The target was large ribosomal subunit protein bL21.

Target sequence: MYAVIKTGGKQYRVAEGQILRVEKIEGAAEGSNVEFAEVLLVGKEGETTVGTPVVAGAKVTAEVVKQGRGRKIEIIKFRRRKHSRKHQGHRQHFTEIKISSISA

Starting binder sequence: LRRARLEDRLEMLDAYHQVAADRLDDAITPIAFLSAGIMSLKKMIRAGRGSGAVYRRLAMDQAQLAVYSRKERFWAAEVAMYRAMMNRVKRMLQ

Co-folded model of the target and the binder:
């Protein structure tokens, strides 16, 4: 079973036990639990529920593993046409979470 | 000195890993929605409710799914590569 959650303006496909980094969740202490009520889709084998805009009654619970700051790096944006190539700083702040459960 | 260099390498690998993970997420989410829509359209066809519009939408969604599936395969491989490299460096730091 997996879900698509929306947090911090981004969408993430998640499954129970998965560790991932999301946009920083302010005030979430390491070791605490967070809940995501904005669940856009829940998928299980042979059955998919798509939210309109969210799946009613669905939630995802996760443990906050780390509040961190990624190293600033330069990434090169490539356009289909060769008009410009520039280095961009990548985001510096994140919340790393471990998915505890998906309730639908 | 050696430890400091390994820690710097790990931080750089972690940053690239996160870029790849973000790009993978960008591909995975559309796949989930397209797959659900394709399933619904196929059910309509099996139930005898297939129209020209239904078949056209199915072809369009299947083409889009193929595009995002190629992106997902590429970025999944990149994520796995950076994770393996990071794990190797982490073992060196033990």
């Amino acid at each position: 079973m997996y879900a698509v959650i929306k947090t911090g303006g981004k969408q993430y496909r998640v499954a129970e036990g998965q560790i991932l980094r999301v946009e920083k969740i302010e005030g979430a202490a390491e070791g605490s639990n967070v809940e995501f009520a904005e669940v856009l889709l829940v998928g299980k084998e042979g059955e998919t529920t798509v939210g309109t805009p969210v799946v009613a009654g669905a939630k995802v619970t996760a443990e906050v593993v780390k509040q961190g700051r990624g190293r600033k790096i330069e990434i090169i944006k490539f356009r289909r046409r060769k008009h410009s190539r520039k280095h961009q700083g990548h985001r510096q702040h994140f919340t790393e979470i471990k998915i505890s459960s998906i309730s639908a | 000195l050696r430890r400091a260099r390994l820690e710097d390498r790990l931080e750089m690998l972690d940053a690239y890993h996160q870029v790849a993970a973000d790009r993978l997420d960008d591909a995975i989410t559309p796949i989930a929605f397209l797959s659900a829509g394709i399933m619904s359209l196929k059910k309509m066809i099996r139930a005898g409710r297939g129209s020209g519009a239904v078949y056209r939408r199915l072809a369009m969604d299947q083409a889009q799914l193929a595009v995002y599936s190629r992106k997902e395969r590429f970025w999944a491989a990149e994520v796995a590569m950076y994770r393996a490299m990071m794990n190797r460096v982490k073992r060196m730091l033990q």

Every structure and binding effect here was computed rather than measured.

The first candidate carried the binder mutation T29V, which appeared to boost predicted binding greatly. The threonine, on the binder's first helix, had rested against the target's Q11, whereas valine reached V4 and Y12 as well. Trading a hydroxyl for a methyl probably suited this partly nonpolar patch of strand without demanding more room. Although the binder's M12 lost contact with the target's I73, this became the best design so far.

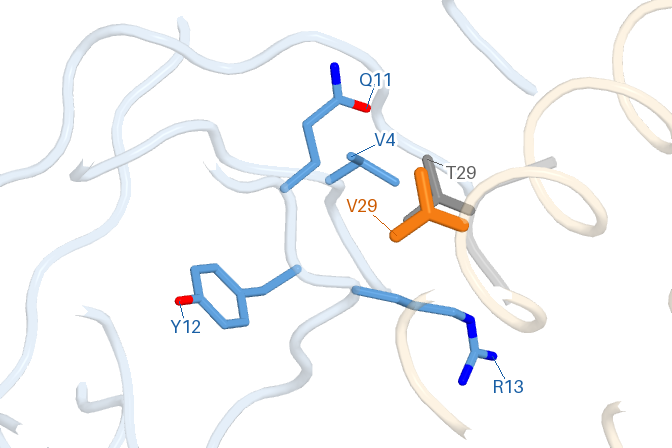
T29V beside target V4, Q11, Y12 and R13, with the old side chain gray, the new one orange and the target's residues blue. Only one of the repeated predictions is pictured each time, with dashes for its possible hydrogen bonds; a bond that most other predictions lack is treated as absent in the text.

I'd call A36I, further along that helix, a heavy loser for predicted binding. Alanine had sat against the target's T48. Isoleucine added the target's L41 and V50, but the binder shifted and its F33 came away from the target's V4. The branched side chain was probably too bulky to let the helix settle as before, and alanine stayed.

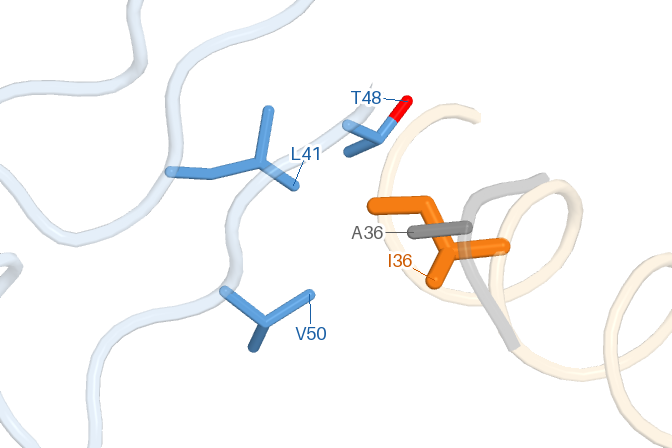
A36I beside target L41, T48 and V50.

Where A32M was made, predicted affinity slipped. Alanine had only grazed the target's Y2, V4 and L41, while methionine pressed against all three and R13 too. More contact did not make a better design, perhaps because space there was tight, and the mutation was dropped.

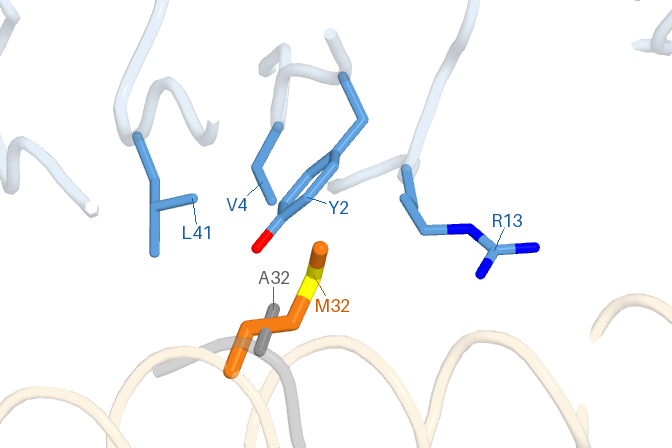
A32M with target Y2, V4, R13 and L41.

In the calculations, D25E appeared to be neutral. Aspartate had just brushed the target's Y12; the longer glutamate lay against it and hydrogen-bonded to the backbone of the target's R13. The cost of confining a flexible, charged side chain may have cancelled that gain, and D25E was not kept.

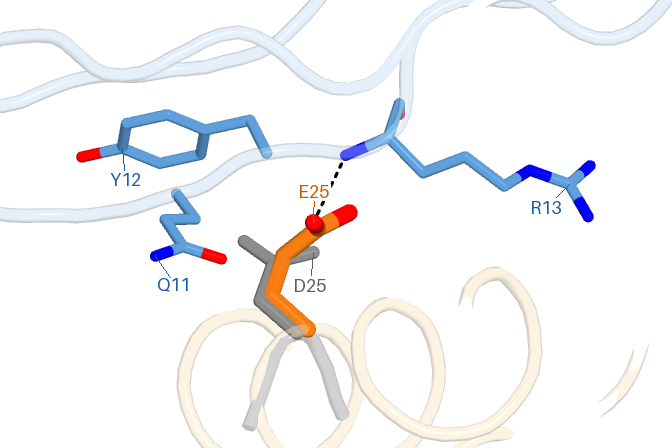
D25E beside target Q11, Y12 and R13.

I'd call I28Q/S35E a winner for predicted binding. Glutamine lay against the target's R13, as isoleucine had, and glutamate lightly touched the target's Y2, where serine had made no lasting contact. Meanwhile the binder's D22 lost its salt bridge to the target's K10. A polar neighbor might have suited the arginine, but the contacts did not clearly explain the gain, and neither mutation could be credited alone. Both were carried forward.

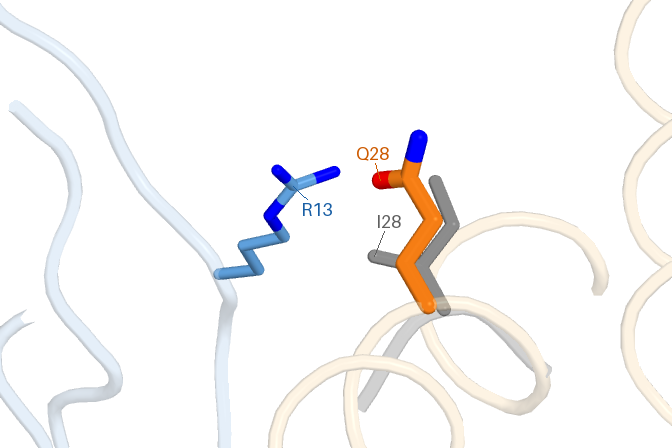
I28Q next to target R13.

With E11T, modelled affinity was preserved. The binder's glutamate had formed a salt bridge with R71, in a target loop, and the short threonine found no regular partner. Either that bridge mattered little, or a new hydrogen bond from the binder's Q18 to the target's R21 made up for it. The best design so far kept its glutamate.

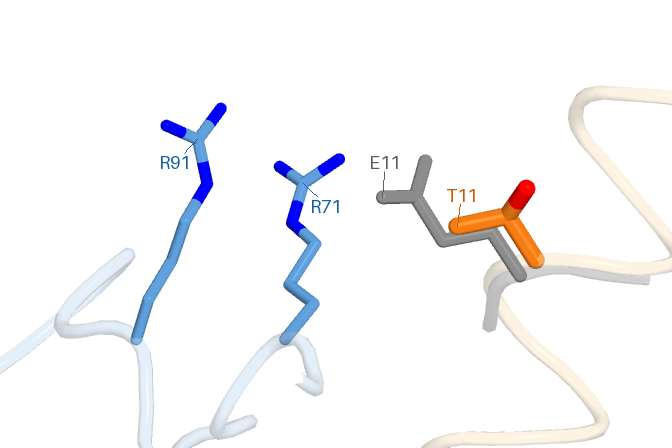
E11T with target R71 and R91.

By the prediction, F33M appeared to compromise binding. The phenylalanine ring had covered a hydrophobic cluster on the target's strands, made of V4, L40, L41 and V50. Methionine held only V4 and L40, suggesting that a slim, flexible chain could not replace the broad ring. Phenylalanine remained.

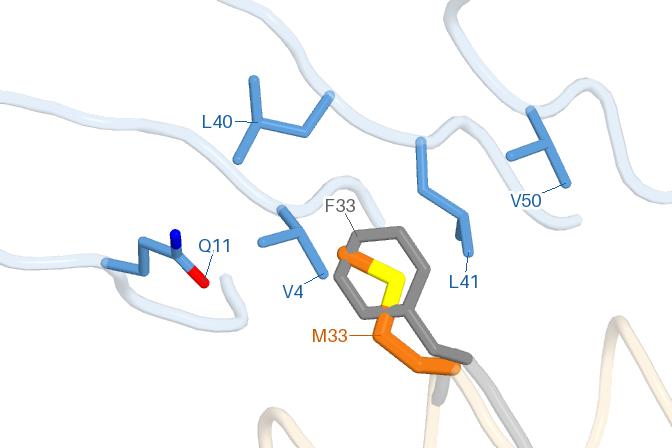
F33M among target V4, Q11, L40, L41 and V50.

I'd call V19A/M39R neutral for predicted binding. At binder position 19, valine and alanine alike only skimmed the target's I73, so there was little to lose. At position 39, methionine's contact with the target's G46 gave way to a hydrogen bond from arginine to the target's T48. That may have been an even trade, though the pair could have hidden opposing effects. Neither was kept.

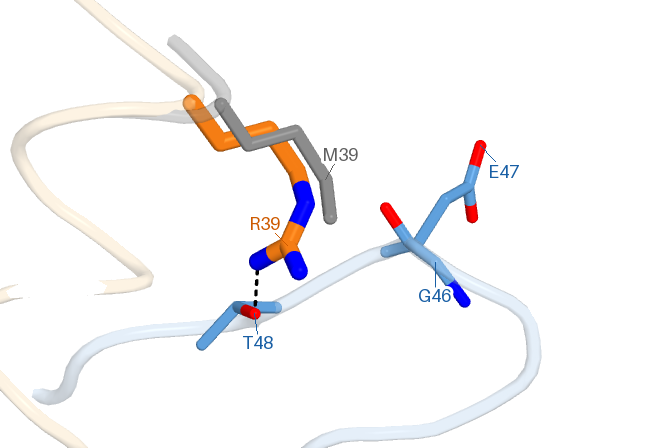
M39R beside target G46, E47 and T48.

Where D14Q was made, predicted affinity fell sharply. Aspartate had formed a salt bridge with the target's R21, and uncharged glutamine made no sustained contact. The bridge from the binder's D8 to the target's R71 also vanished, and a hydrogen bond gained between the binder's Q18 and the target's R21 did not compensate. I inferred that the negative charge helped anchor this stretch of helix. Aspartate stayed.

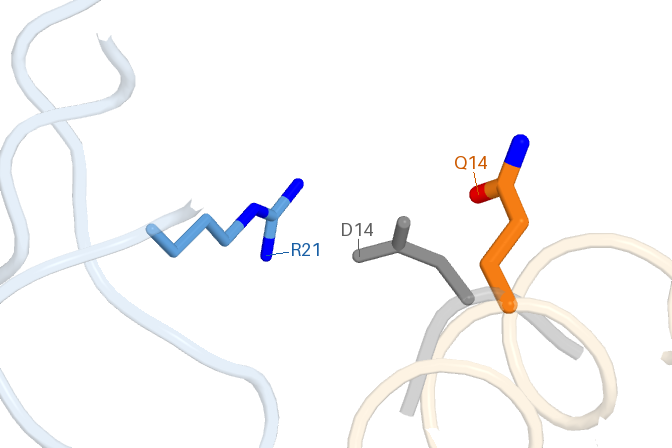
D14Q next to target R21.

As modelled, A15W/Q28D appeared to compromise binding severely. Alanine had nestled against the target's R71 and I73, whereas tryptophan met I73 and Q88. Around it, the binder's D8 and M12 lost hold of the target's R71, and the binder's Y16 left the target's I73. Aspartate at position 28 still lay against the target's R13, like glutamine. The large ring may have pushed the loop away, but the two mutations were not separated, and both were discarded.

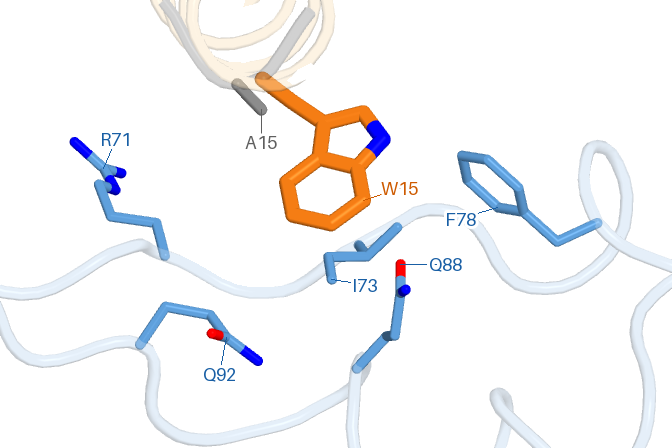
A15W among target R71, I73, F78, Q88 and Q92.

I'd call Y16I/A36Q a loser for predicted binding, by a wide margin. Tyrosine had leaned on the target's I73 and alanine on its T48, but this candidate could not be placed reliably on the target, so there were no new contacts to interpret. Crowding at position 36 would have agreed with A36I, although losing the tyrosine could also have mattered. Neither mutation went forward.

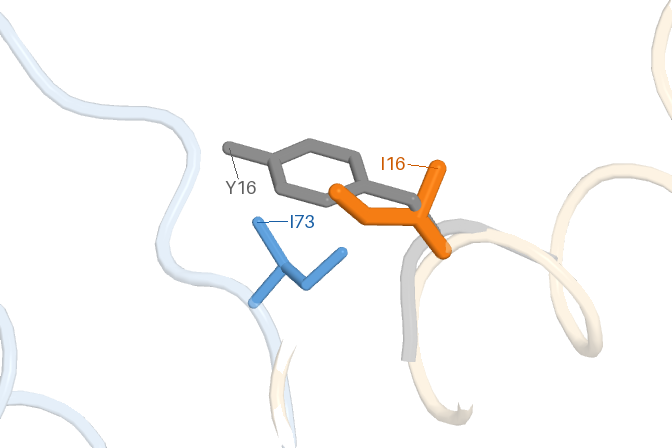
Y16I near target I73, with the variant laid onto the earlier design's pose.

With D25N, predicted affinity climbed. In place of aspartate's glancing touch on the target's Y12, asparagine settled against that ring and hydrogen-bonded to the backbone of the target's Q11 and R13. The binder's V29 also gained contact with R13. An amide can both donate and accept hydrogen bonds, which probably matched the exposed strand backbone better than either acid had. D25N joined the best design so far.

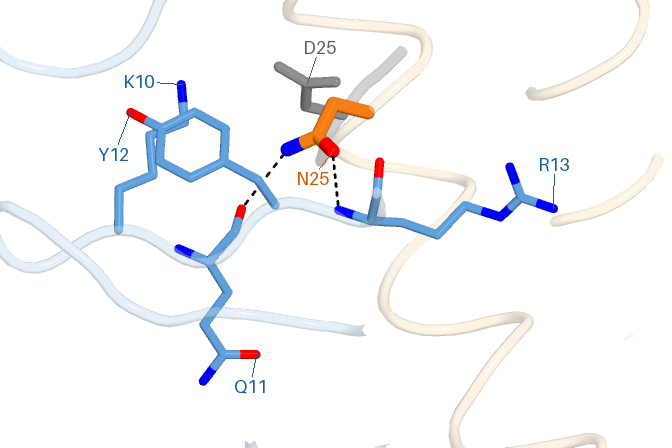
D25N beside target K10, Q11, Y12 and R13.

In the calculations, V29Y appeared to weaken binding. Valine had fitted among the target's V4, Q11, Y12 and R13. Tyrosine kept the first two and added a hydrogen bond to Q11, but gave up Y12 and R13. Together with the threonine result, this suggested a site for something compact and nonpolar, and valine remained.

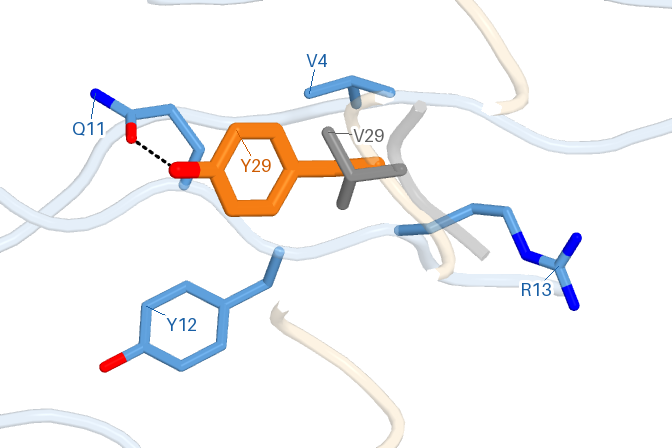
V29Y with target V4, Q11, Y12 and R13.

I'd call D8E neutral for predicted binding. Aspartate had held the target's R71 through a salt bridge and a backbone hydrogen bond, and glutamate, despite having the same charge, kept neither. Those contacts near the start of the helix apparently contributed less than their chemistry suggested. The mutation was not adopted.

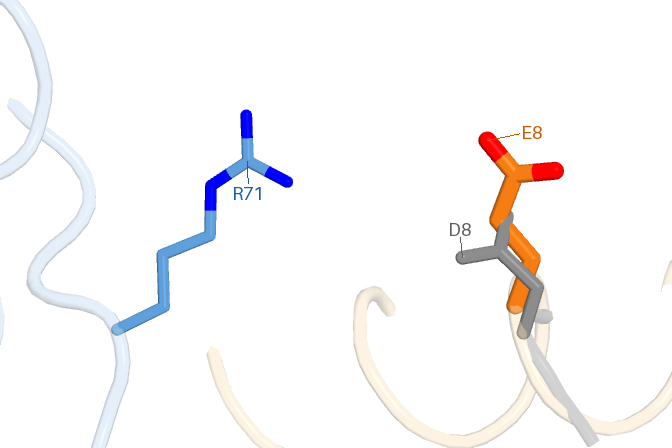
D8E next to target R71.

Where N25Y was made, computed affinity slipped. Tyrosine lay against the target's Y12 and L20 but lacked asparagine's hydrogen bonds to the backbone of Q11 and R13. The binder's V29 lost the target's R13, while the binder's M12 regained the target's I73. The extra nonpolar contact seemed a poor substitute for the amide's bonds, and asparagine stayed.

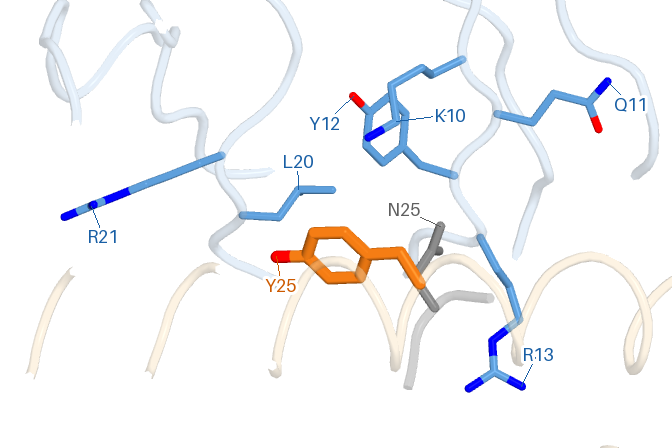
N25Y among target K10, Q11, Y12, R13, L20 and R21.

By the prediction, M12R appeared to be neutral. Arginine rested on the target's R71 as methionine had, although this brought two positive charges together. Exposure to water or nearby binder acids may have softened the repulsion. The best design so far kept methionine.

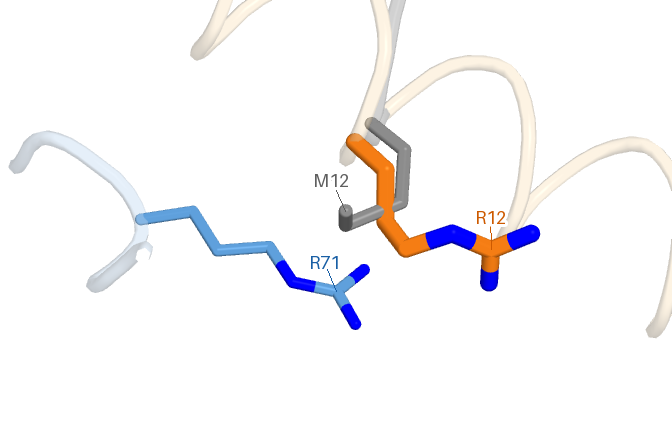
M12R beside target R71.

I'd call Q28G neutral for modelled binding. Glycine retained only a trace of glutamine's contact with the target's R13. Elsewhere, the binder's E72 formed a salt bridge with that arginine, its D22 formed one with the target's R91, and its M39 met the target's E47. These gains may have offset the missing side chain, or glutamine may have contributed little to begin with. Q28G was not kept.

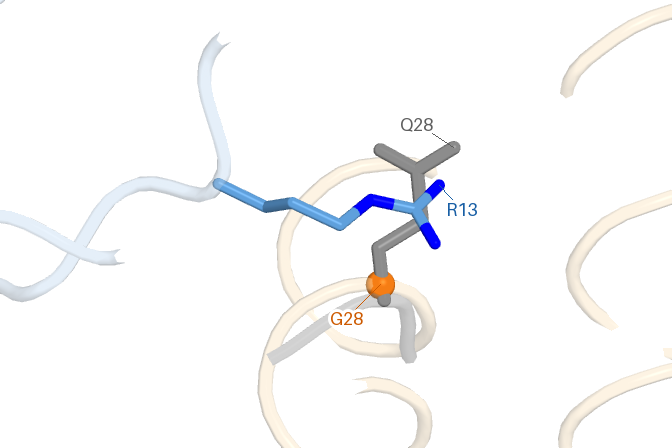
Q28G next to target R13.

The best design overall carried D25N/I28Q/V29's substitution T29V and S35E, that is, D25N/I28Q/T29V/S35E. It was predicted to bind far better than the start, with a confidently modelled interface.

Final binder sequence: LRRARLEDRLEMLDAYHQVAADRLNDAQVPIAFLEAGIMSLKKMIRAGRGSGAVYRRLAMDQAQLAVYSRKERFWAAEVAMYRAMMNRVKRMLQ

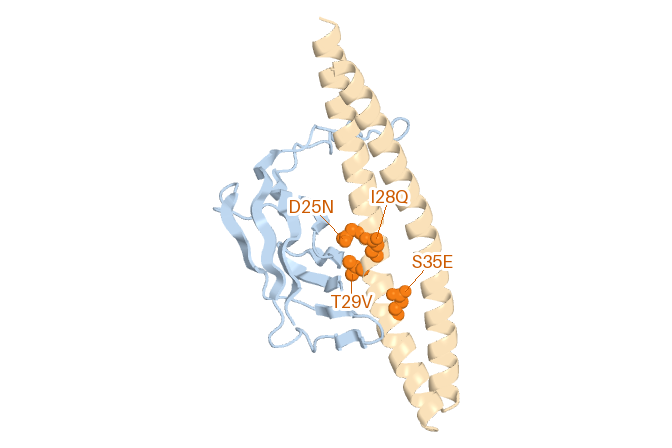
The whole final complex, with the target pale blue, the binder pale orange and the side chains that differ from the start as orange spheres.

For this target, the predictions favored a binder helix lying along the strands and reaching the loop at R71 and I73. On that helix, they favored an aspartate at position 14 facing the target's R21, an asparagine at 25 bonded to the backbone of the target's Q11 and R13, a compact nonpolar valine at 29, and a broad phenylalanine at 33 over the target's V4, L41 and V50. Glutamine at 28 and glutamate at 35 helped as a pair, while positions 8, 11 and 12 tolerated the mutations tried, as did 19 and 39 together.

The predictions also favored keeping alanine at binder positions 32 and 36, and less certainly at 15. They argued against removing the charge at 14, losing the ring at 33, or putting a bulky aromatic at 25 or 29. Where the helix lay close to the target, larger side chains often touched more residues and were still predicted to bind less well.